Scientist: The target is 3-hydroxyacyl-[acyl-carrier-protein] dehydratase from Lactobacillaceae: MTELKIDEIQKIIPHRYPMLLIDRVIDLVPGKKAEAIHCVSFSEAFVQASSDTDPVFPSPLIVEAMAQTGAVALLKTPDFAGKTAYFGGIQKAVFKGQARPGDQLLLKTELTKIRRNIGVGQGVALVNNQVIAEAELTFMIG

The starting design, an 81-residue minibinder, is: GVKKDGIDVELDKDGNVIVTFPDGTKVKVPADENDLSIVKLPDKTLYVVVAINKEKNELEVYVFTEDKDGVITRSVLIIPQ

The predicted pose of the binder on its target:
Amino acid sequence: MTELKIDEIQKIIPHRYPMLLIDRVIDLVPGKKAEAIHCVSFSEAFVQASSDTDPVFPSPLIVEAMAQTGAVALLKTPDFAGKTAYFGGIQKAVFKGQARPGDQLLLKTELTKIRRNIGVGQGVALVNNQVIAEAELTFMIG
Amino acid sequence: GVKKDGIDVELDKDGNVIVTFPDGTKVKVPADENDLSIVKLPDKTLYVVVAINKEKNELEVYVFTEDKDGVITRSVLIIPQ
């Protein structure tokens, strides 16, 4: 069982406040998959900006967090040590629910293809064991 | 301004970030530290996040659109300071 705290995550991916969106990695299989957590707080700027009456963690940032989760798995691949790979394209996103203050957002990204400097992954996000978002992600390694 | 993916990003004289979308819509984000602007339109929602990179003296401008079908576009534009 491989877990990473925030100081370890910051050594792997370049994202910083306010765009470092994963708090903790709770499972990591290098080159294959990662699972990470984002704790949604009412005090977050993103939640405060979303709505006065129904504050949520914005949908595009859920997908961004899936991508950061996948980037951790990708950059822990031995072949990519010392390189940068933290984002790419979003092919499809499906939103089935919302993440709200007090929710723990579980982000799971599995790398489905790695060729040269391109990775492809499948991401899901869960709240209370219910899938609220899914996306196909493309990563660039450089 | 800096152009990418049909999006134009520039600073105004007060240091605010002005994002022009392909349809001509403009979103102004105050140049406070690390801010988010969300603009809800009838057929889509526009998101602009300004992240300050102090080490590189750059503004990183994340621009997302989300239409009613959940299709997301994402662009990151860099404004040197």
């Amino acid at each position: 069982m491989t877990e990473l705290k925030i100081d370890e995550i910051q050594k792997i991916i370049p994202h910083r406040y306010p765009m470092l969106l994963i708090d903790r990695v709770i499972d990591l299989v290098p080159g294959k998959k990662a699972e990470a957590i984002h704790c949604v707080s009412f005090s977050e700027a993103f939640v405060q900006a979303s709505s006065d009456t129904d504050p949520v963690f914005p949908s595009p940032l859920i997908v961004e967090a899936m991508a950061q989760t996948g980037a951790v798995a990708l950059l822990k691949t031995p072949d990519f040590a010392g390189k940068t790979a933290y984002f790419g394209g979003i092919q499809k996103a499906v939103f089935k629910g919302q993440a709200r203050p007090g929710d723990q957002l579980l982000l799971k990204t599995e790398l489905t293809k790695i060729r040269r400097n391109i990775g492809v992954g499948q991401g899901v996000a869960l709240v209370n064991n219910q899938v609220i978002a899914e996306a196909e992600l493309t990563f660039m390694i450089g | 301004g800096v152009k990418k993916d049909g999006i134009d990003v520039e600073l105004d004289k007060d240091g605010n970030v002005i994002v022009t979308f392909p349809d001509g819509t403009k979103v102004k984000v105050p140049a406070d530290e690390n801010d988010l602007s969300i603009v809800k339109l009838p057929d889509k929602t526009l998101y602009v996040v300004v992240a300050i990179n102090k080490e590189k003296n750059e503004l990183e401008v994340y621009v997302f659109t989300e239409d009613k079908d959940g299709v997301i576009t994402r662009s990151v534009l860099i404004i040197p300071q």

Where do they meet?

Colleague: Binder strands cover a mostly nonpolar target patch: P18, M19 and P58 in loops, F46, A49, S50, P60 and L61 in helices, and F87 and F95 in strands. The binder's R74 forms a salt bridge with target E64. All structures and binding effects here, however believable, are computed rather than measured.

Scientist: Do the binder edits Y47A, V50Y and I72L together weaken or strengthen the association?

Colleague: They greatly weaken it, by prediction. Binder position 47 keeps target P60 but loses P58, and L72 trades target P60 and F95 for V63, I90 and A93. Binder Y50 finds no lasting partner, and the binder shifts. Losing the ring over the prolines may matter, but no edit is isolated.

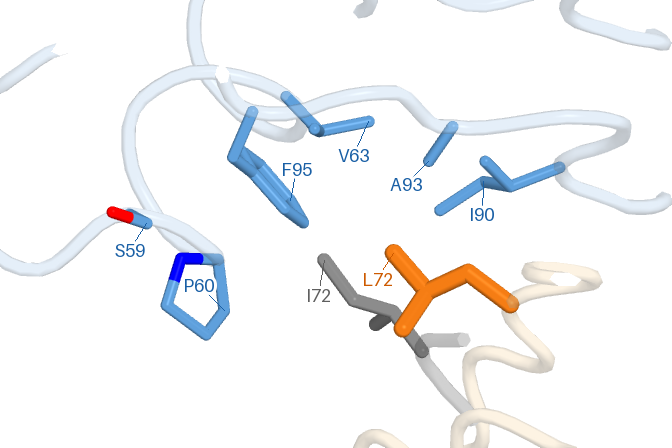
I72L near target P60, I90 and F95, with the old side chain gray, the new one orange and target residues blue. These views use one predicted model apiece and draw its polar contacts as dashes; only those that persist from model to model count as bonds in the text.

Scientist: Does I38K impair binding?

Colleague: Yes, predicted binding is impaired. The binder's I38 rests on target A49 and S50, whereas lysine holds on to nothing, and binder Y47 loses target P58. A flexible, charged chain probably suits these small residues poorly.

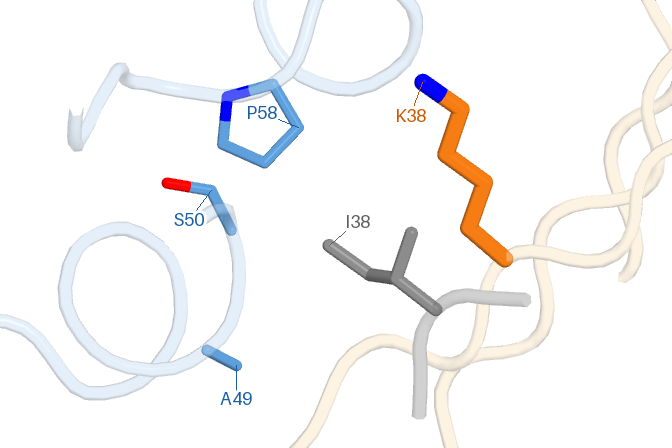
I38K with target A49, S50 and P58.

Scientist: Following G70M, how does the binder compare with the incumbent, our best design so far?

Colleague: It is predicted to bind far worse. The binder's glycine only grazes target A93 and F95, yet methionine leaves no reliable placement. There may be little room here, or the strand may need glycine's backbone freedom.

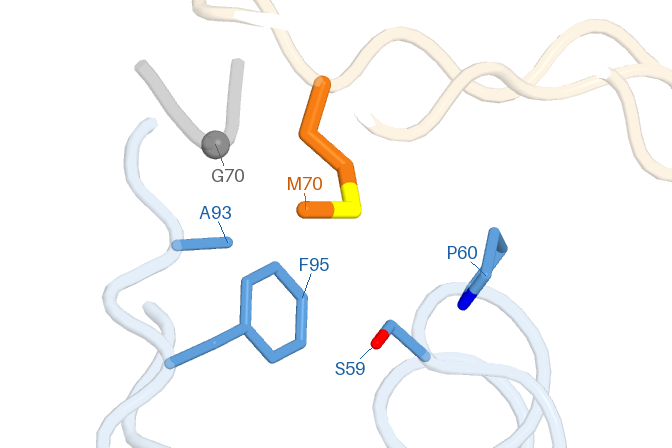
G70M overlaid on the incumbent's pose, with target A93 and F95.

Scientist: Do Y47L, Y62R and E66A weaken or strengthen the association?

Colleague: They weaken it sharply in the prediction, leaving the binding mode uncertain. The binder gives up Y47's ring on target P58 and P60 and Y62's on M19, while its E66 was only marginally involved. Losing both aromatics is a plausible cause, though the edits can't be separated.

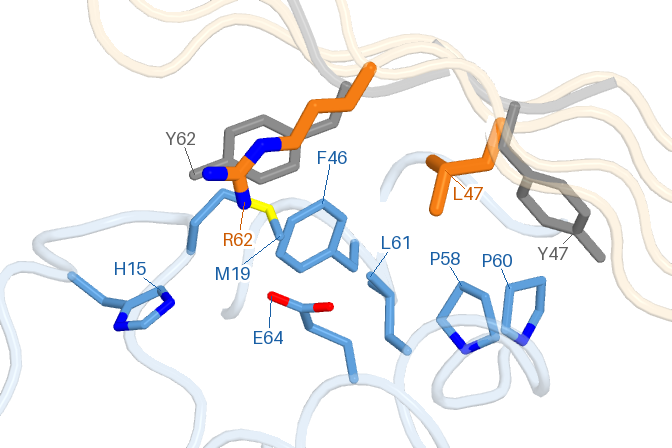
Y62R and Y47L with target M19, P58 and P60.

Scientist: Do Y47F, V50I and G70M impair binding?

Colleague: Yes, severely, with no dependable arrangement predicted. G70M does that alone, so we learn little about removing the hydroxyl from binder Y47 or enlarging binder V50, which just brushes target P18.

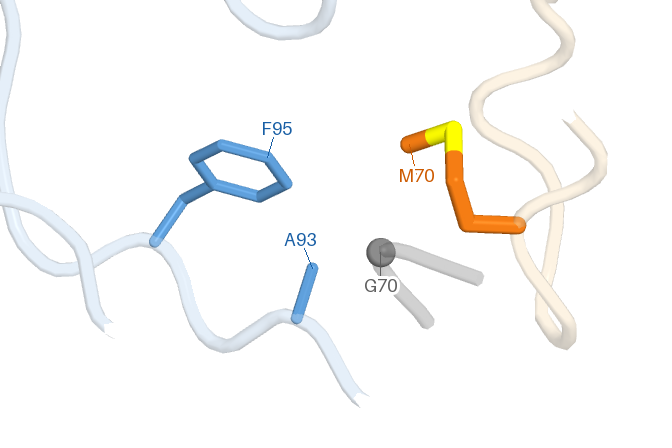
G70M superimposed on the incumbent's pose, beside target A93 and F95.

Scientist: Following L36F, how does the binder compare?

Colleague: It is expected to bind comparably. Like leucine, the binder's F36 lies against target F46 and A49, and it also reaches P58. The spot seems to accept either large hydrophobic residue, but the extra contact brings no clear gain, so leucine stays.

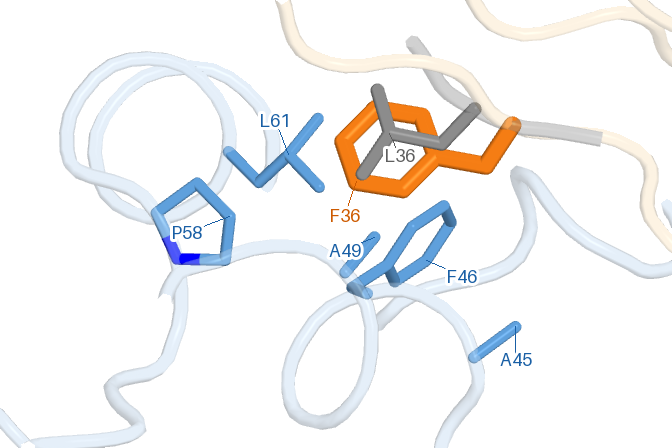
L36F with target F46, A49 and P58.

Scientist: Does Y62I weaken or strengthen the association?

Colleague: It weakens the predicted association greatly. The binder's tyrosine sits against target M19, which isoleucine hardly reaches. Binder A51 also loses target P18, and binder F64 loses L61. Being hydrophobic is apparently not enough: the ring's reach and shape may support the neighboring contacts.

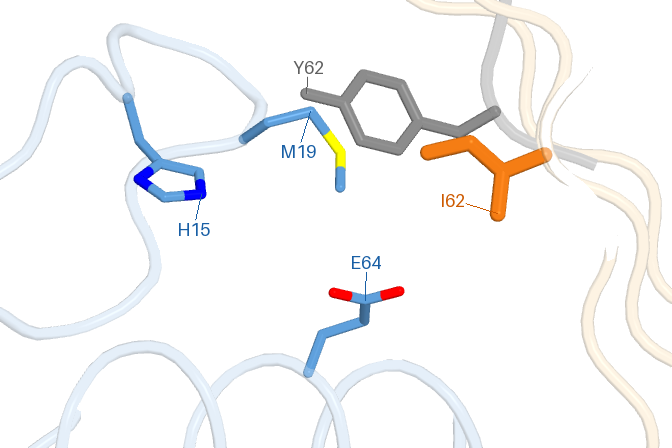
Y62I with target H15, M19 and E64.

Scientist: Do K40S, Y62Q and R74K impair binding?

Colleague: Yes, heavily, and the prediction settles on no trustworthy pose. Binder K40 only skims target S50, but Y62 covers M19, and R74 both pairs with target E64 and leans on F87. Lysine keeps the charge without arginine's flat, hydrogen-bonding head. That could matter, but so could losing the tyrosine.

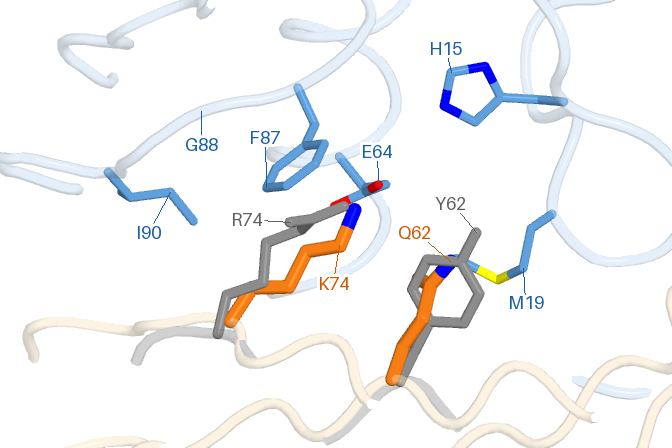
R74K and Y62Q overlaid on the incumbent's pose, with target M19, E64 and F87.

Scientist: How does the binder compare after Y62P, F64I and R74M?

Colleague: It is predicted to bind far worse, with its placement unresolved. The edits remove the binder's rings on target M19, P60 and L61, and the charge that pairs with target E64. Proline also tends to disrupt strands. Any of these could contribute.

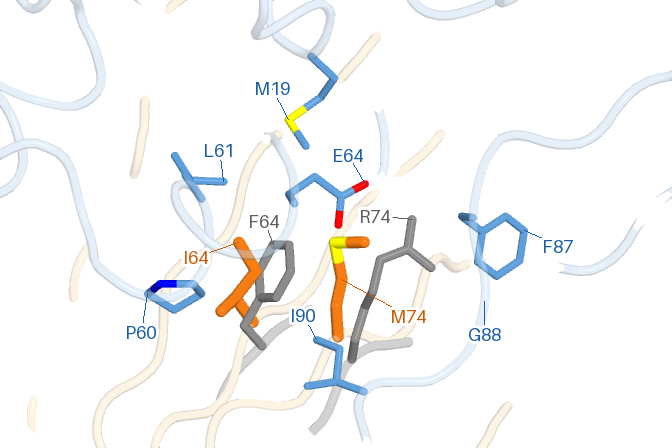
R74M and F64I superimposed on the incumbent's pose, with target P60, L61, E64 and F87.

Scientist: Does F64Y weaken or strengthen the association?

Colleague: It strengthens it, by prediction. The binder's ring stays on target P60 and L61, and now also touches and hydrogen-bonds to target E64. The added hydroxyl likely helps by supplying a polar partner without sacrificing packing. This design becomes the incumbent.

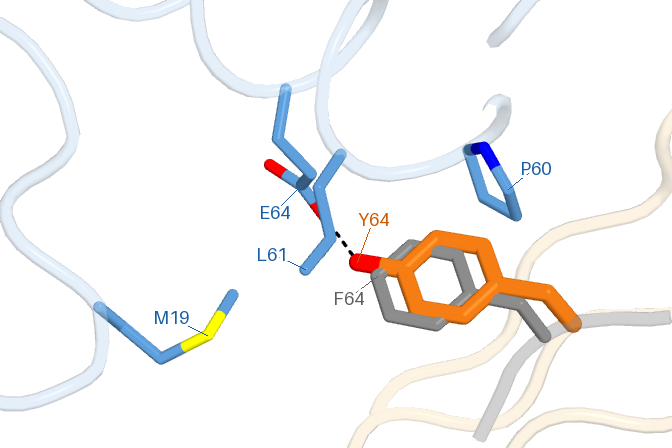
F64Y with target P60, L61 and E64.

Scientist: Do Y64I, E66K and G70N impair binding?

Colleague: Yes, predicted binding is badly impaired. Binder I64 keeps only target P60, losing L61 and E64, and binder R74 loses a hydrogen bond to the target's F87 backbone. Binder K66 does hydrogen-bond to target S59 and touch P60 and F95, while N70 settles against A93 and F95. These additions apparently can't offset losing the ring, the glycine or both.

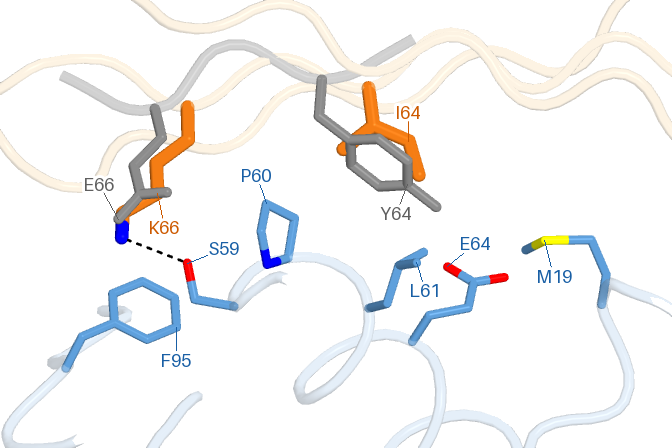
Y64I and E66K with target S59, P60, L61, E64 and F95.

Scientist: Following I38L, how does the binder compare?

Colleague: It binds about equally in the prediction. Both binder side chains rest on target S50, so this position seems to tolerate a similar aliphatic shape. The incumbent keeps isoleucine.

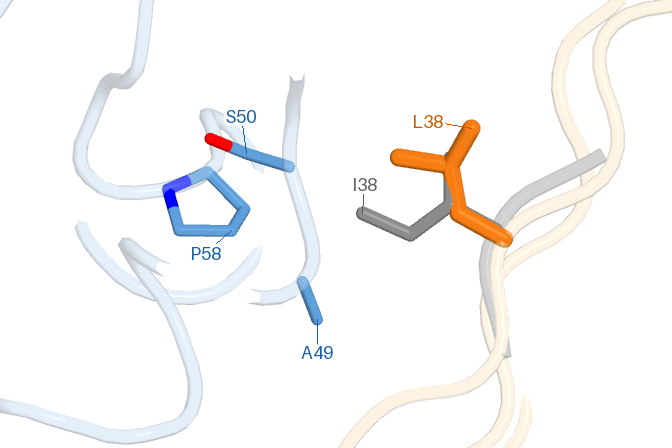
I38L with target A49, S50 and P58.

Scientist: Do D35P, V39E and Y64F weaken or strengthen the association?

Colleague: They strengthen the predicted association, and all three carry forward. Binder D35 has no stable partner, but proline nestles against target P18 and A45. Next door, binder N34 now touches A45 and hydrogen-bonds to its backbone. Binder position 39 stays out of contact, and F64 retains target P60, L61 and E64 while giving up the hydrogen bond. Proline may fix the loop in a useful shape, though no design tests it alone.

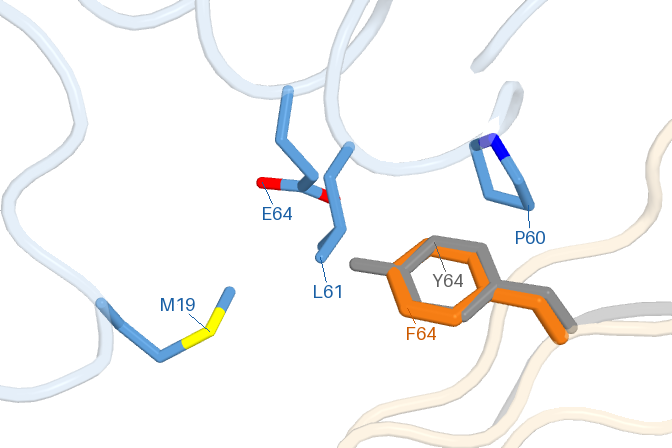
Y64F with target P60, L61 and E64.

Scientist: Does G70E impair binding?

Colleague: Yes, the predicted loss is large. The binder's glutamate finds no lasting partner, the binder moves, and its R74 no longer lies against target E64. As with methionine, crowding near target A93 and F95 or altered backbone geometry may be responsible.

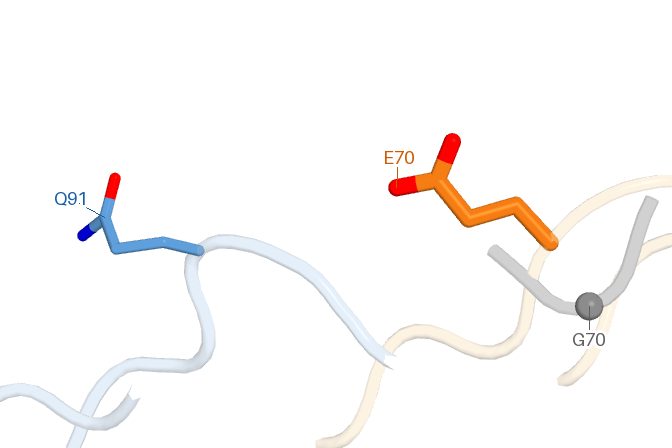
G70E with target Q91.

Scientist: Following A51L, how does the binder compare?

Colleague: It is expected to bind far worse. Binder L51 keeps target P18 and adds M19, while binder P35 and L36 gain target F46 and P58, respectively. But P35 leaves P18, and binder N34 loses target A45, hydrogen bond included. The extra bulk seems to displace the neighboring loop.

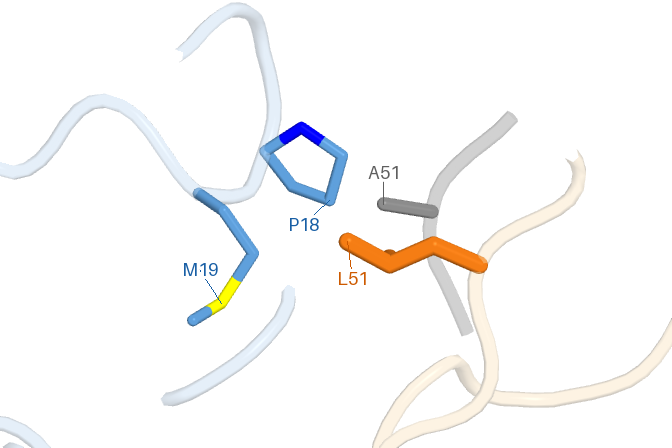
A51L with target P18 and M19.

Scientist: Does N34F weaken or strengthen the association?

Colleague: It weakens it, by prediction. The binder's asparagine hydrogen-bonds to the target's A45 backbone, which a phenyl ring cannot do, and the ring finds no stable contact instead. Binder F64 and R74 also pack less against target E64. A small polar group probably suits this edge better.

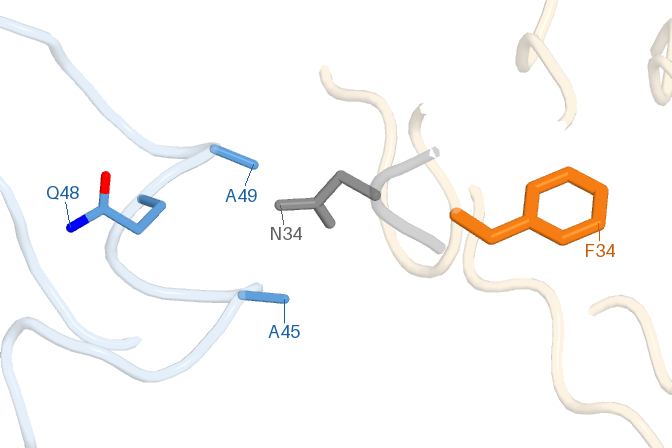
N34F with target A45, Q48 and A49.

Scientist: Do P35Y, L36A and Y62V impair binding?

Colleague: Yes, predicted binding falls steeply. Binder Y35 loses proline's hold on target P18 and A45, and binder A36 keeps target F46 but not A49. Binder V62 still touches target M19, yet the pose changes and binder N34 loses its hydrogen bond. The blame can't be divided among the edits.

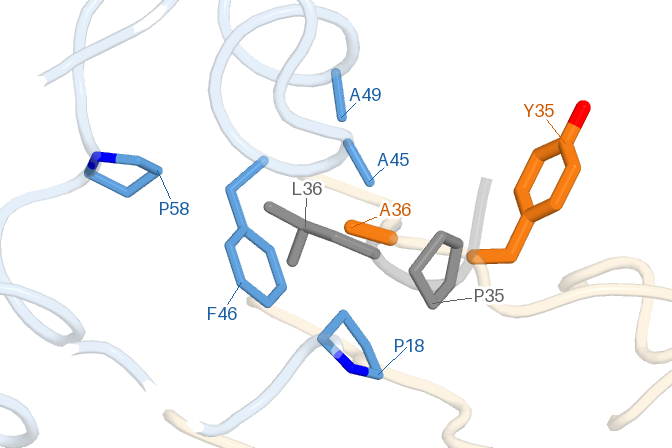
L36A and P35Y with target P18, A45, F46 and A49.

Scientist: Which design is best overall?

Colleague: The incumbent from D35P, V39E and Y64F: GVKKDGIDVELDKDGNVIVTFPDGTKVKVPADENPLSIEKLPDKTLYVVVAINKEKNELEVYVFTEDKDGVITRSVLIIPQ

With position 64 back to phenylalanine, it differs from the start only by D35P and V39E. It is predicted to bind far better, with a confidently modelled interface.

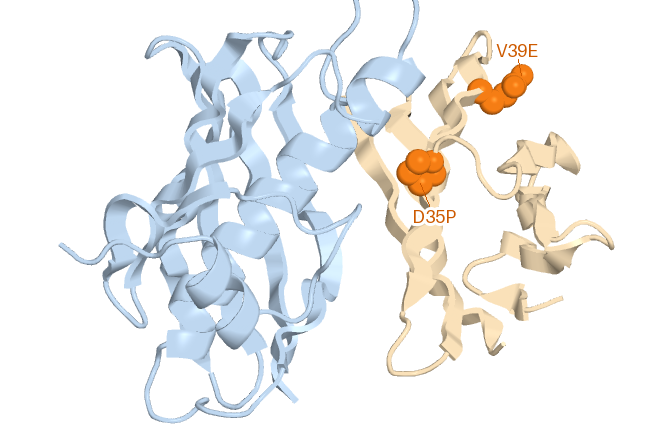
The final complex, with the target pale blue, the binder pale orange and side chains that differ from the start as orange spheres.

Scientist: So what does this target want from a binder?

Colleague: The predictions favor an aromatic center: binder Y62 on target M19, phenylalanine or tyrosine at 64 on target P60 and L61, and probably Y47 on target P58 and P60. Around it they favor leucine or phenylalanine at binder 36 against target F46 and A49, and isoleucine or leucine at 38 against target S50. Binder V49 covers target M19 and F46, and binder I72 covers P60, I90 and F95, though neither is tested alone.

At one edge, they favor binder N34 bonding to the target's A45 backbone, with P35 alongside. At the other, the best design keeps R74 paired with target E64 and bonded to the F87 backbone, although its edits never come singly.

They disfavor bulk at binder A51, replacing G70, lysine at 38, phenylalanine at 34 and trading the central rings for aliphatic chains. An added contact seems to help little if it unsettles those already there.